# Nanobody mutations against a Fusobacterium HEAT repeat protein

The target is a HEAT repeat domain-containing protein from Fusobacterium.

Target sequence: MIVGGEFYLKNSNFNEILCKLSKDKNHYQHENIALIFENLHSPKLINCVYNLAVMELDYTKEDEFFNIARKCTYALGYTNTPKAKEKLELLAKNENELIREYAIKQLNRHDFTDKDVEEQD

Starting nanobody binder, numbered sequentially along its chain: QVQLQESGGGLVQAGGSLRLSCAASGYTSSIKLMGWYRQAPGKEREFVAAITRRGAPIYADSVKGRFTISRDNAKNTVYLQMNSLKPEDTAVYYCAAIVLIGNVENQYWGQGTQVTVSS

Structure prediction before any mutation:
């Protein structure tokens, strides 16, 4: 740390908070969570991102463009690790044509050569 | 090399409002997300709200509908508008920023600002 106070690089618990919120169906913040996943593109969050991409949410049934899944495919693409590629390959076989197209776009945009890490501290 | 300075805490009666500010300096272009946590005496630190650079917010269930997080990108400052305050909102409020260095998240903290809500 650079200042007179102590720099604390203790466990960041935000990944745990974000994953927990993403699994909870009793709120309406899931598209914002997907956007945060995309912004962070943490290799620690790959499983939570994938699970959100395929989650069925009653309040999003009218979203014909599957915007949550789309943002999740961007998050996996930017993560750019072999594990993220595996999840995109699963999404590329999804029953929904738009989700397949979103996943294939990300598979074509990235080389997936970044290193995987242990998920969830 | 990110420094966070909070302001706006204080004493307020239940039902009242406060606006917290957190100004970031240093390597601010590396900040992916800013937000607020709080810690009441004898309790664990808990998440309150966070906002991305593009303005997408998320909230803890306990504050949704009463608190609003916002961001001024030109000033690298986030705000927490706290309305309908309750005594259980009494806590030290900490600004936090998440910076991605390589593929590692680093979380920086401010020194905290006390909010006290009296009945």
């Amino acid at each position: 740390m650079i200042v007179g106070g102590e720099f604390y690089l203790k466990n960041s618990n935000f990944n745990e908070i974000l994953c927990k919120l993403s699994k909870d169906k009793n709120h309406y913040q899931h598209e914002n969570i997907a956007l945060i996943f995309e912004n962070l593109h943490s290799p620690k969050l790959i499983n939570c991102v994938y699970n959100l991409a395929v989650m069925e949410l009653d309040y999003t049934k009218e979203d014909e463009f599957f915007n949550i899944a789309r943002k999740c495919t961007y998050a996996l693409g930017y993560t750019n690790t072999p594990k993220a590629k595996e999840k995109l390959e699963l999404l590329a076989k999804n029953e929904n044509e738009l989700i397949r197209e979103y996943a294939i776009k990300q598979l074509n945009r990235h080389d997936f050569t970044d290193k995987d890490v242990e998920e969830q501290d | 090399q990110v420094q966070l300075q909070e302001s706006g805490g204080g004493l307020v009666q239940a039902g009242g409002s406060l606006r917290l500010s957190c100004a970031a300096s240093g390597y601010t272009s590396s900040i992916k997300l800013m937000g607020w946590y709080r810690q009441a005496p004898g309790k664990e630190r808990e998440f309150v709200a966070a906002i991305t650079r593009r303005g997408a917010p998320i909230y803890a269930d306990s504050v949704k509908g009463r608190f609003t997080i916002s961001r001024d990108n030109a000033k690298n400052t986030v705000y927490l508008q706290m309305n309908s305050l309750k005594p259980e909102d009494t806590a030290v409020y900490y600004c936090a920023a998440i910076v991605l260095i390589g593929n590692v998240e680093n979380q920086y903290w401010g020194q905290g600002t006390q909010v006290t809500v009296s009945s």

Every structure and binding outcome here is a computed prediction, not a measurement.

## 1. Ile58His

Should Ile58His, in the binder's CDR2, be avoided? Yes, predicted binding drops sharply.

Ile58 rests against the target's Phe14, Asn32 and Ile36, a largely hydrophobic patch. With histidine, the binder cannot be placed reliably, so its new contacts are unknown. A polar ring probably suits this patch poorly. The starting design remains the running best.

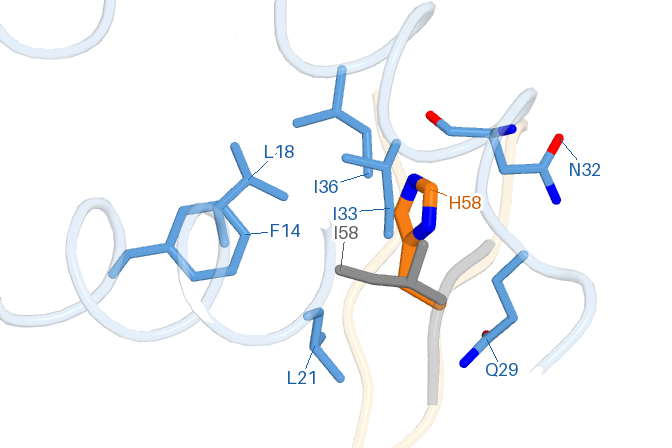
Ile58His overlaid on the earlier pose, with the old side chain gray, the new one orange and target residues, including Phe14, Asn32 and Ile36, blue. Only one of the repeated predictions is pictured each time, with dashes for its possible hydrogen bonds; a bond that most other predictions lack is treated as absent in the text.

## 2. Gln107Leu

With Gln107Leu in CDR3, does the binder become less sticky toward the target? Yes, it is predicted to be less sticky.

Gln107 hydrogen-bonds to the target's Ser12. Leucine's side chain cannot do this and finds no lasting contact, while binder Ala56 also loses touch with target Leu35. The missing polar group is the likely cause, and glutamine stays.

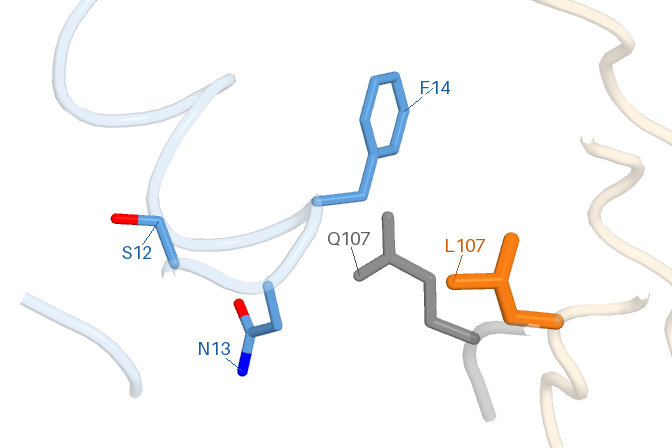
Gln107Leu with target Ser12, Asn13 and Phe14.

## 3. Leu33Arg

How would Leu33Arg in CDR1 change the binder's engagement with the target? It greatly weakens the modelled engagement.

Leu33 lies against the target's Phe14 and Ile36, whereas the arginine design has no dependable bound arrangement. Burying a long, charged side chain among these nonpolar groups is probably costly. Leucine is retained.

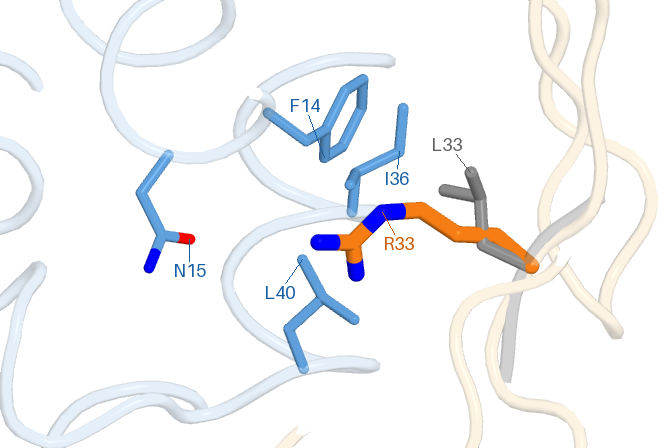
Leu33Arg overlaid on the earlier pose, with target Phe14, Asn15, Ile36 and Leu40.

## 4. Tyr108Phe

Does the design with Tyr108Phe in CDR3 retain less affinity than the running best? No, its predicted affinity is about the same.

Tyr108 only grazes the target's Phe7, and phenylalanine makes no consistent contact. The tyrosine hydroxyl therefore seems to contribute little. The mutation is not carried forward.

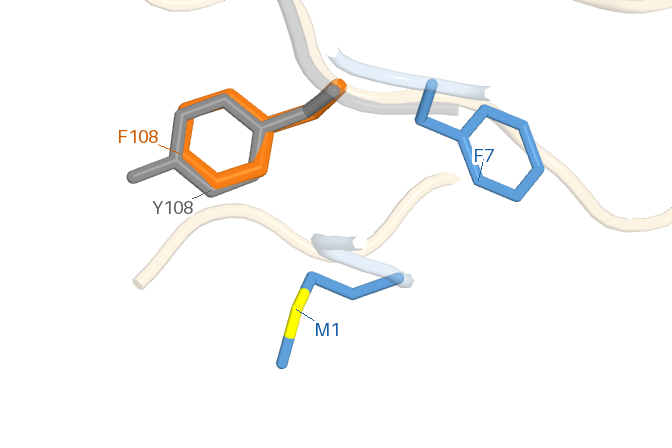
Tyr108Phe with target Met1 and Phe7.

## 5. Thr52Phe

Would the design with Thr52Phe in CDR2 bind less well than the running best? Yes, it is predicted to bind far less well.

The small Thr52 side chain fits against the target's Ile36. With phenylalanine, no trustworthy arrangement of the complex emerges. A hydrophobic neighbour does not guarantee room for a ring, and crowding is a plausible explanation. Threonine stays.

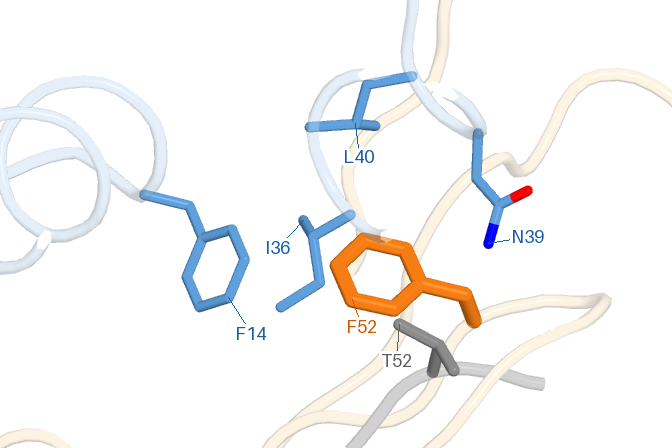
Thr52Phe with target Phe14, Ile36, Asn39 and Leu40.

## 6. Arg54Leu

Could Arg54Leu in CDR2 weaken the interaction with the target? That is unlikely, as it is predicted to strengthen it.

Arg54 merely brushes the target's Leu35, while leucine settles against target Asn39. Binder Ile58 also gains contact with target Leu21, Gln29 and Ile33 and gives up Asn32, and binder Leu33 leaves target Ile36. The benefit could come from the new packing or from removing a flexible, charged group near a nonpolar surface. This design becomes the running best.

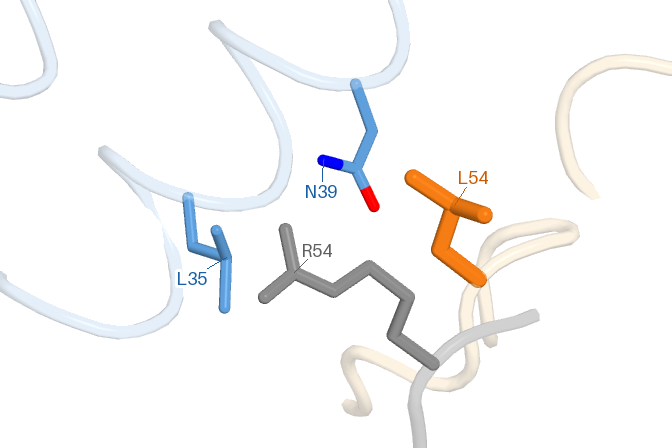
Arg54Leu with target Leu35 and Asn39.

## 7. Leu100Arg

Should Leu100Arg in CDR3 be avoided? No, it boosts predicted binding.

Leu100 has no stable partner on the target, but arginine hydrogen-bonds to the backbone of target Leu40, at the end of a helix. Carbonyl groups are often exposed at such ends, which may suit a long side chain tipped with hydrogen-bond donors. Leu100Arg joins Arg54Leu in the running best.

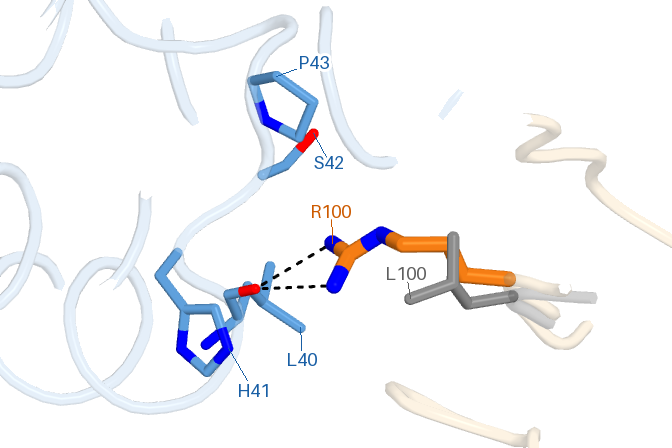
Leu100Arg with target Leu40, His41, Ser42 and Pro43.

## 8. Arg100Lys

With Arg100Lys in CDR3, does the binder become less sticky? No, it is predicted to be about equally sticky.

Lysine keeps the hydrogen bond to the backbone of target Leu40 and also reaches that of His41. Other contacts are traded: for example, binder Leu33 regains target Ile36, while binder Thr52 loses a hydrogen bond to target Asn39. Either long, positively charged donor appears to serve, and the running best keeps arginine.

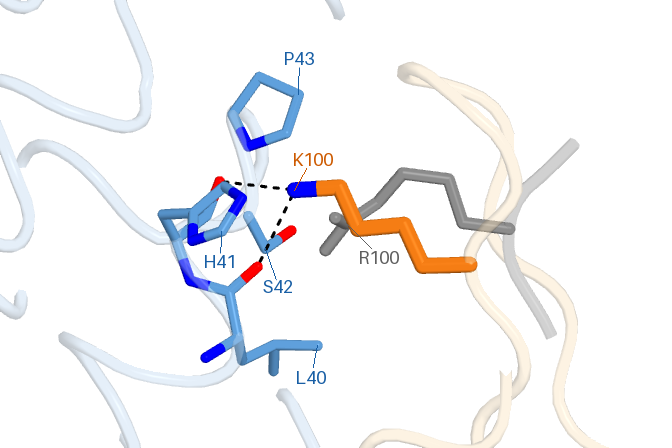
Arg100Lys with target Leu40, His41, Ser42 and Pro43.

## 9. Arg100Asn

How would Arg100Asn in CDR3 change the binder's engagement? It is predicted to weaken it severely.

Asparagine loses the bond to the target's Leu40 backbone and finds no lasting replacement. The binder shifts, and its Thr52 and Leu54 part from target Asn39, although its Leu33 regains target Ile36. Asparagine can donate hydrogen bonds too, so what it lacks is probably reach, charge or both. Arginine stays.

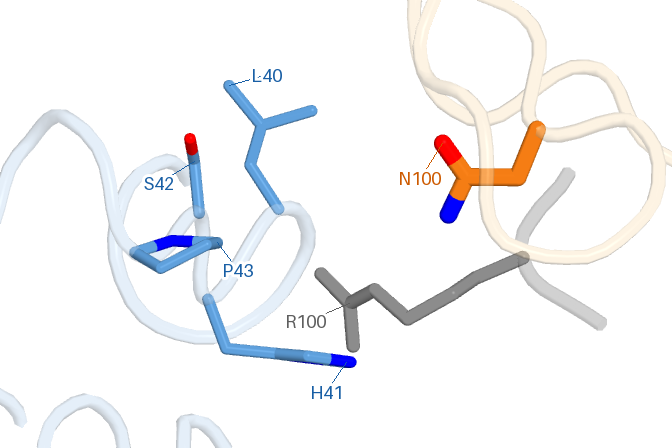
Arg100Asn with target Leu40, His41, Ser42 and Pro43.

## 10. Ala96Tyr

Does the design with Ala96Tyr in CDR3 retain less affinity than the running best? Yes, its computed affinity is lower.

Both side chains touch the target's Phe14. With tyrosine, however, binder Tyr37 and Gln107 lose their hydrogen bonds to that residue's backbone, and Tyr37 loses its packing there too. The larger ring seems to disturb useful neighbours, outweighing a new contact between binder Asn103 and target Val117. Alanine is retained.

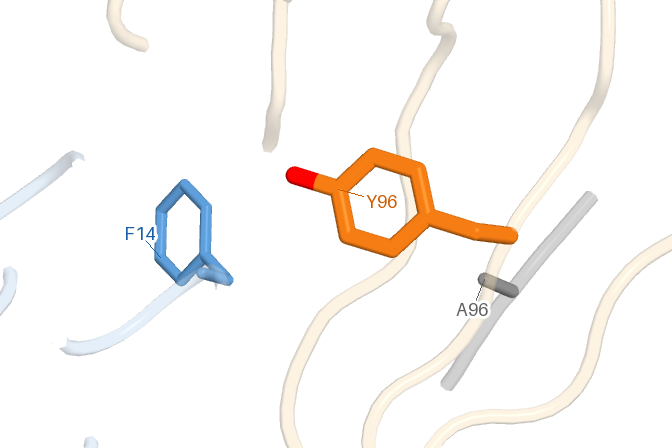
Ala96Tyr with target Phe14.

## 11. Ala56Tyr

Would the design with Ala56Tyr in CDR2 bind less well than the running best? Yes, weaker binding is predicted.

Tyrosine leans on the target's Leu35 just as alanine does, and binder Leu33 gains contact with target Leu40. These contacts do not explain the decline. The running best keeps alanine.

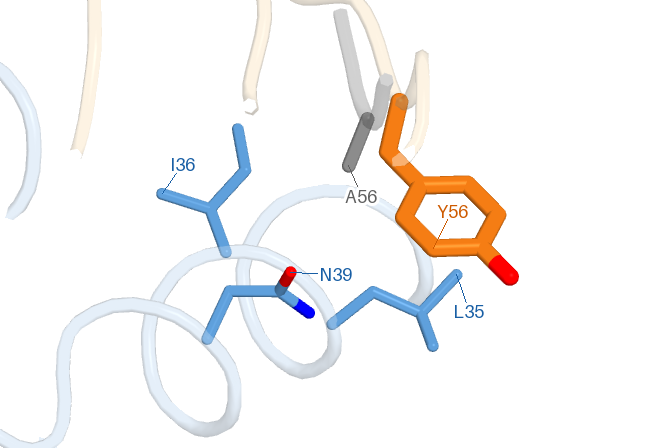
Ala56Tyr with target Leu35, Ile36 and Asn39.

## 12. Gln107Leu

Could Gln107Leu in CDR3 weaken the interaction now that the binder carries Leu54 and Arg100? Yes, it is expected to weaken it greatly.

Here Gln107 hydrogen-bonds to the backbone of target Ser12 and Phe14 and nestles against Asn13 and Phe14. Leucine only skims these residues. Binder Tyr37 also loses its bond to target Phe14, and binder Asp61 comes near the similarly charged target Asp24. Glutamine's fuller role in this design may explain why the loss exceeds that in design 2. It is retained again.

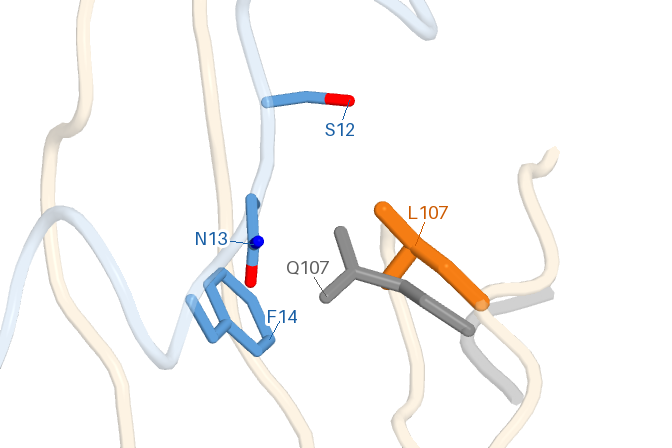
Gln107Leu with target Ser12, Asn13 and Phe14.

## 13. Pro57Thr

Should Pro57Thr in CDR2 be avoided? No, predicted binding improves.

The backbone of Pro57 hydrogen-bonds to the target's Asn32. Threonine gives up that bond and makes only glancing contact with target Asn32 and Ile36, but neighbouring binder Ala56 now reaches Ile36. Removing proline's rigid ring may let the loop settle more comfortably, though the contacts alone do not establish this. Pro57Thr is added to the running best.

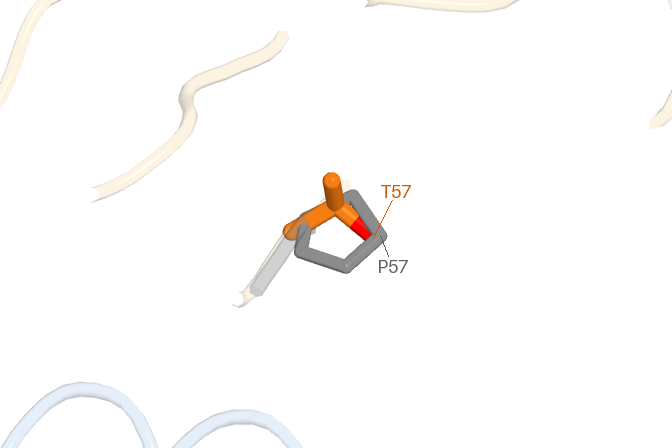
Pro57Thr, with no target residue near enough to be drawn.

## 14. Met34Ile

With Met34Ile in CDR1, does the binder become less sticky? No, its modelled stickiness hardly changes.

Methionine and isoleucine both have only marginal contact with the target's Phe14. This position usually points into a nanobody's core, so a hydrophobic exchange may leave the binding surface much as it is. Methionine stays.

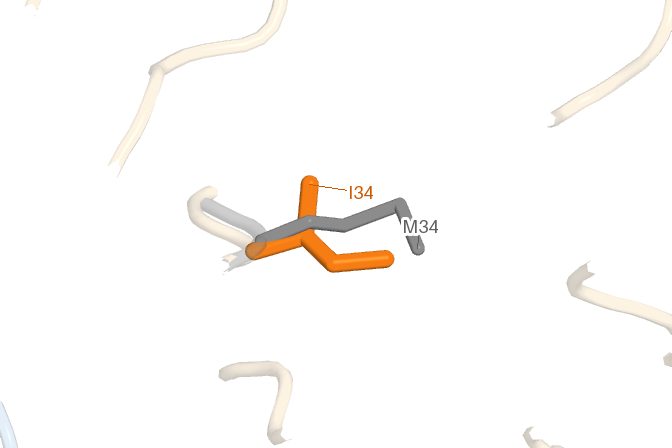
Met34Ile, with no target residue near enough to be drawn.

## 15. Leu54Ala

How would Leu54Ala in CDR2 change the binder's engagement? It leaves predicted engagement about the same.

Leu54 sits against the target's Asn39, which alanine scarcely reaches. Since losing this packing costs so little, the gain in design 6 probably owes more to removing arginine than to adding leucine. The running best keeps leucine.

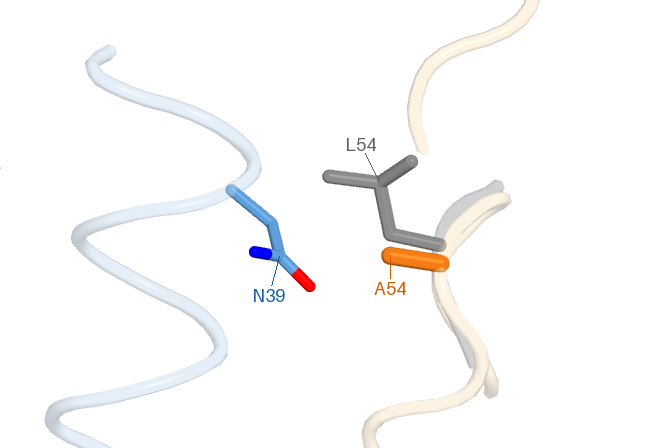
Leu54Ala with target Asn39.

## 16. Tyr59His

Does the design with Tyr59His in CDR2 retain less affinity than the running best? No, it is expected to retain about as much.

Both residues hydrogen-bond to the target's Gln29 through their own backbone. Such a bond can survive a change of side chain, which likely explains the tolerance. The mutation is not carried forward.

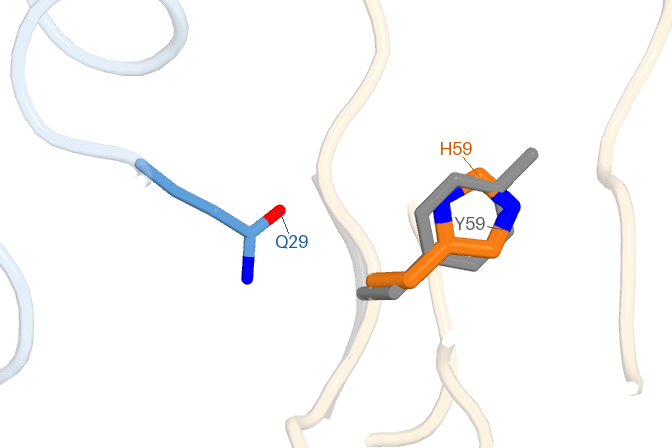
Tyr59His with target Gln29.

## 17. Gly35Lys

Would the design with Gly35Lys in CDR1 bind less well than the running best? Yes, predicted binding is far weaker.

Gly35 hardly meets the target's Phe14. Lysine presses against it, and the binder shifts. Binder Tyr37 loses its packing against Phe14 and its hydrogen bonds to the backbone of target Ser12 and Phe14. New contacts from binder Ile58 to target Phe14 and from binder Arg100 to target His41 do not compensate. Glycine probably leaves space that the target's ring needs, and it stays.

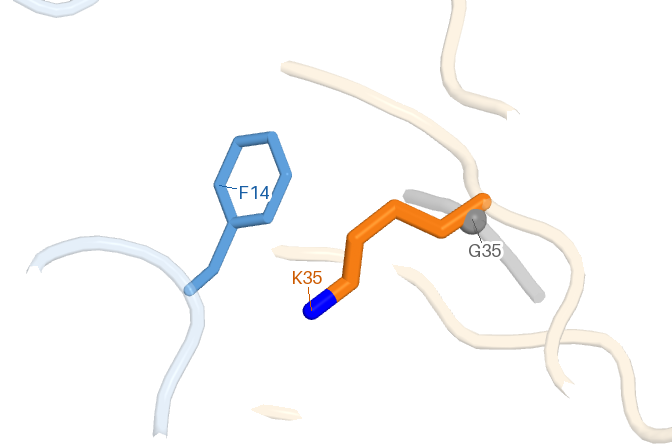
Gly35Lys with target Phe14.

## What this target wants from a binder

The best design overall is design 13, which carries Arg54Leu, Pro57Thr and Leu100Arg. It is predicted to bind far better than the starting nanobody, and its interface is modelled with confidence.

Final sequence: QVQLQESGGGLVQAGGSLRLSCAASGYTSSIKLMGWYRQAPGKEREFVAAITRLGATIYADSVKGRFTISRDNAKNTVYLQMNSLKPEDTAVYYCAAIVRIGNVENQYWGQGTQVTVSS

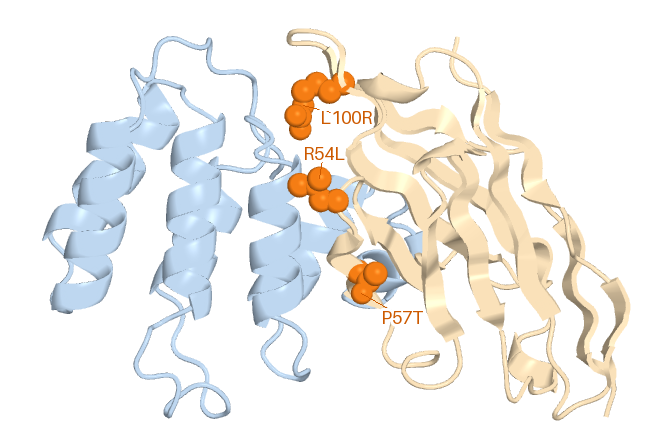
The whole final complex, with the target pale blue, the binder pale orange and the side chains that differ from the start as orange spheres.

The predictions favor a hydrophobic cradle for the target's Phe14, formed by binder Leu33, Tyr37, Phe47, Ala50, Ala96 and Ile98, with Gly35 apparently leaving room. Beside it, binder Ile58 and the small Thr52 and Ala56 fit against the target helix that carries Ile36.

Around this core, they favor hydrogen bonds to the target's backbone. Binder Tyr37 and Gln107 engage target Ser12 and Phe14, and a long, positive side chain at binder position 100, either arginine or lysine, reaches target Leu40. In CDR2, they prefer leucine or alanine to arginine at 54, and threonine to proline at 57. Binder positions 34, 59 and 108 tolerate the mild changes tried.

The predictions argue against histidine at binder position 58, long charged side chains at 33 or 35, aromatic bulk at 52, 56 or 96, a short amide at 100, and replacing the polar Gln107 with leucine.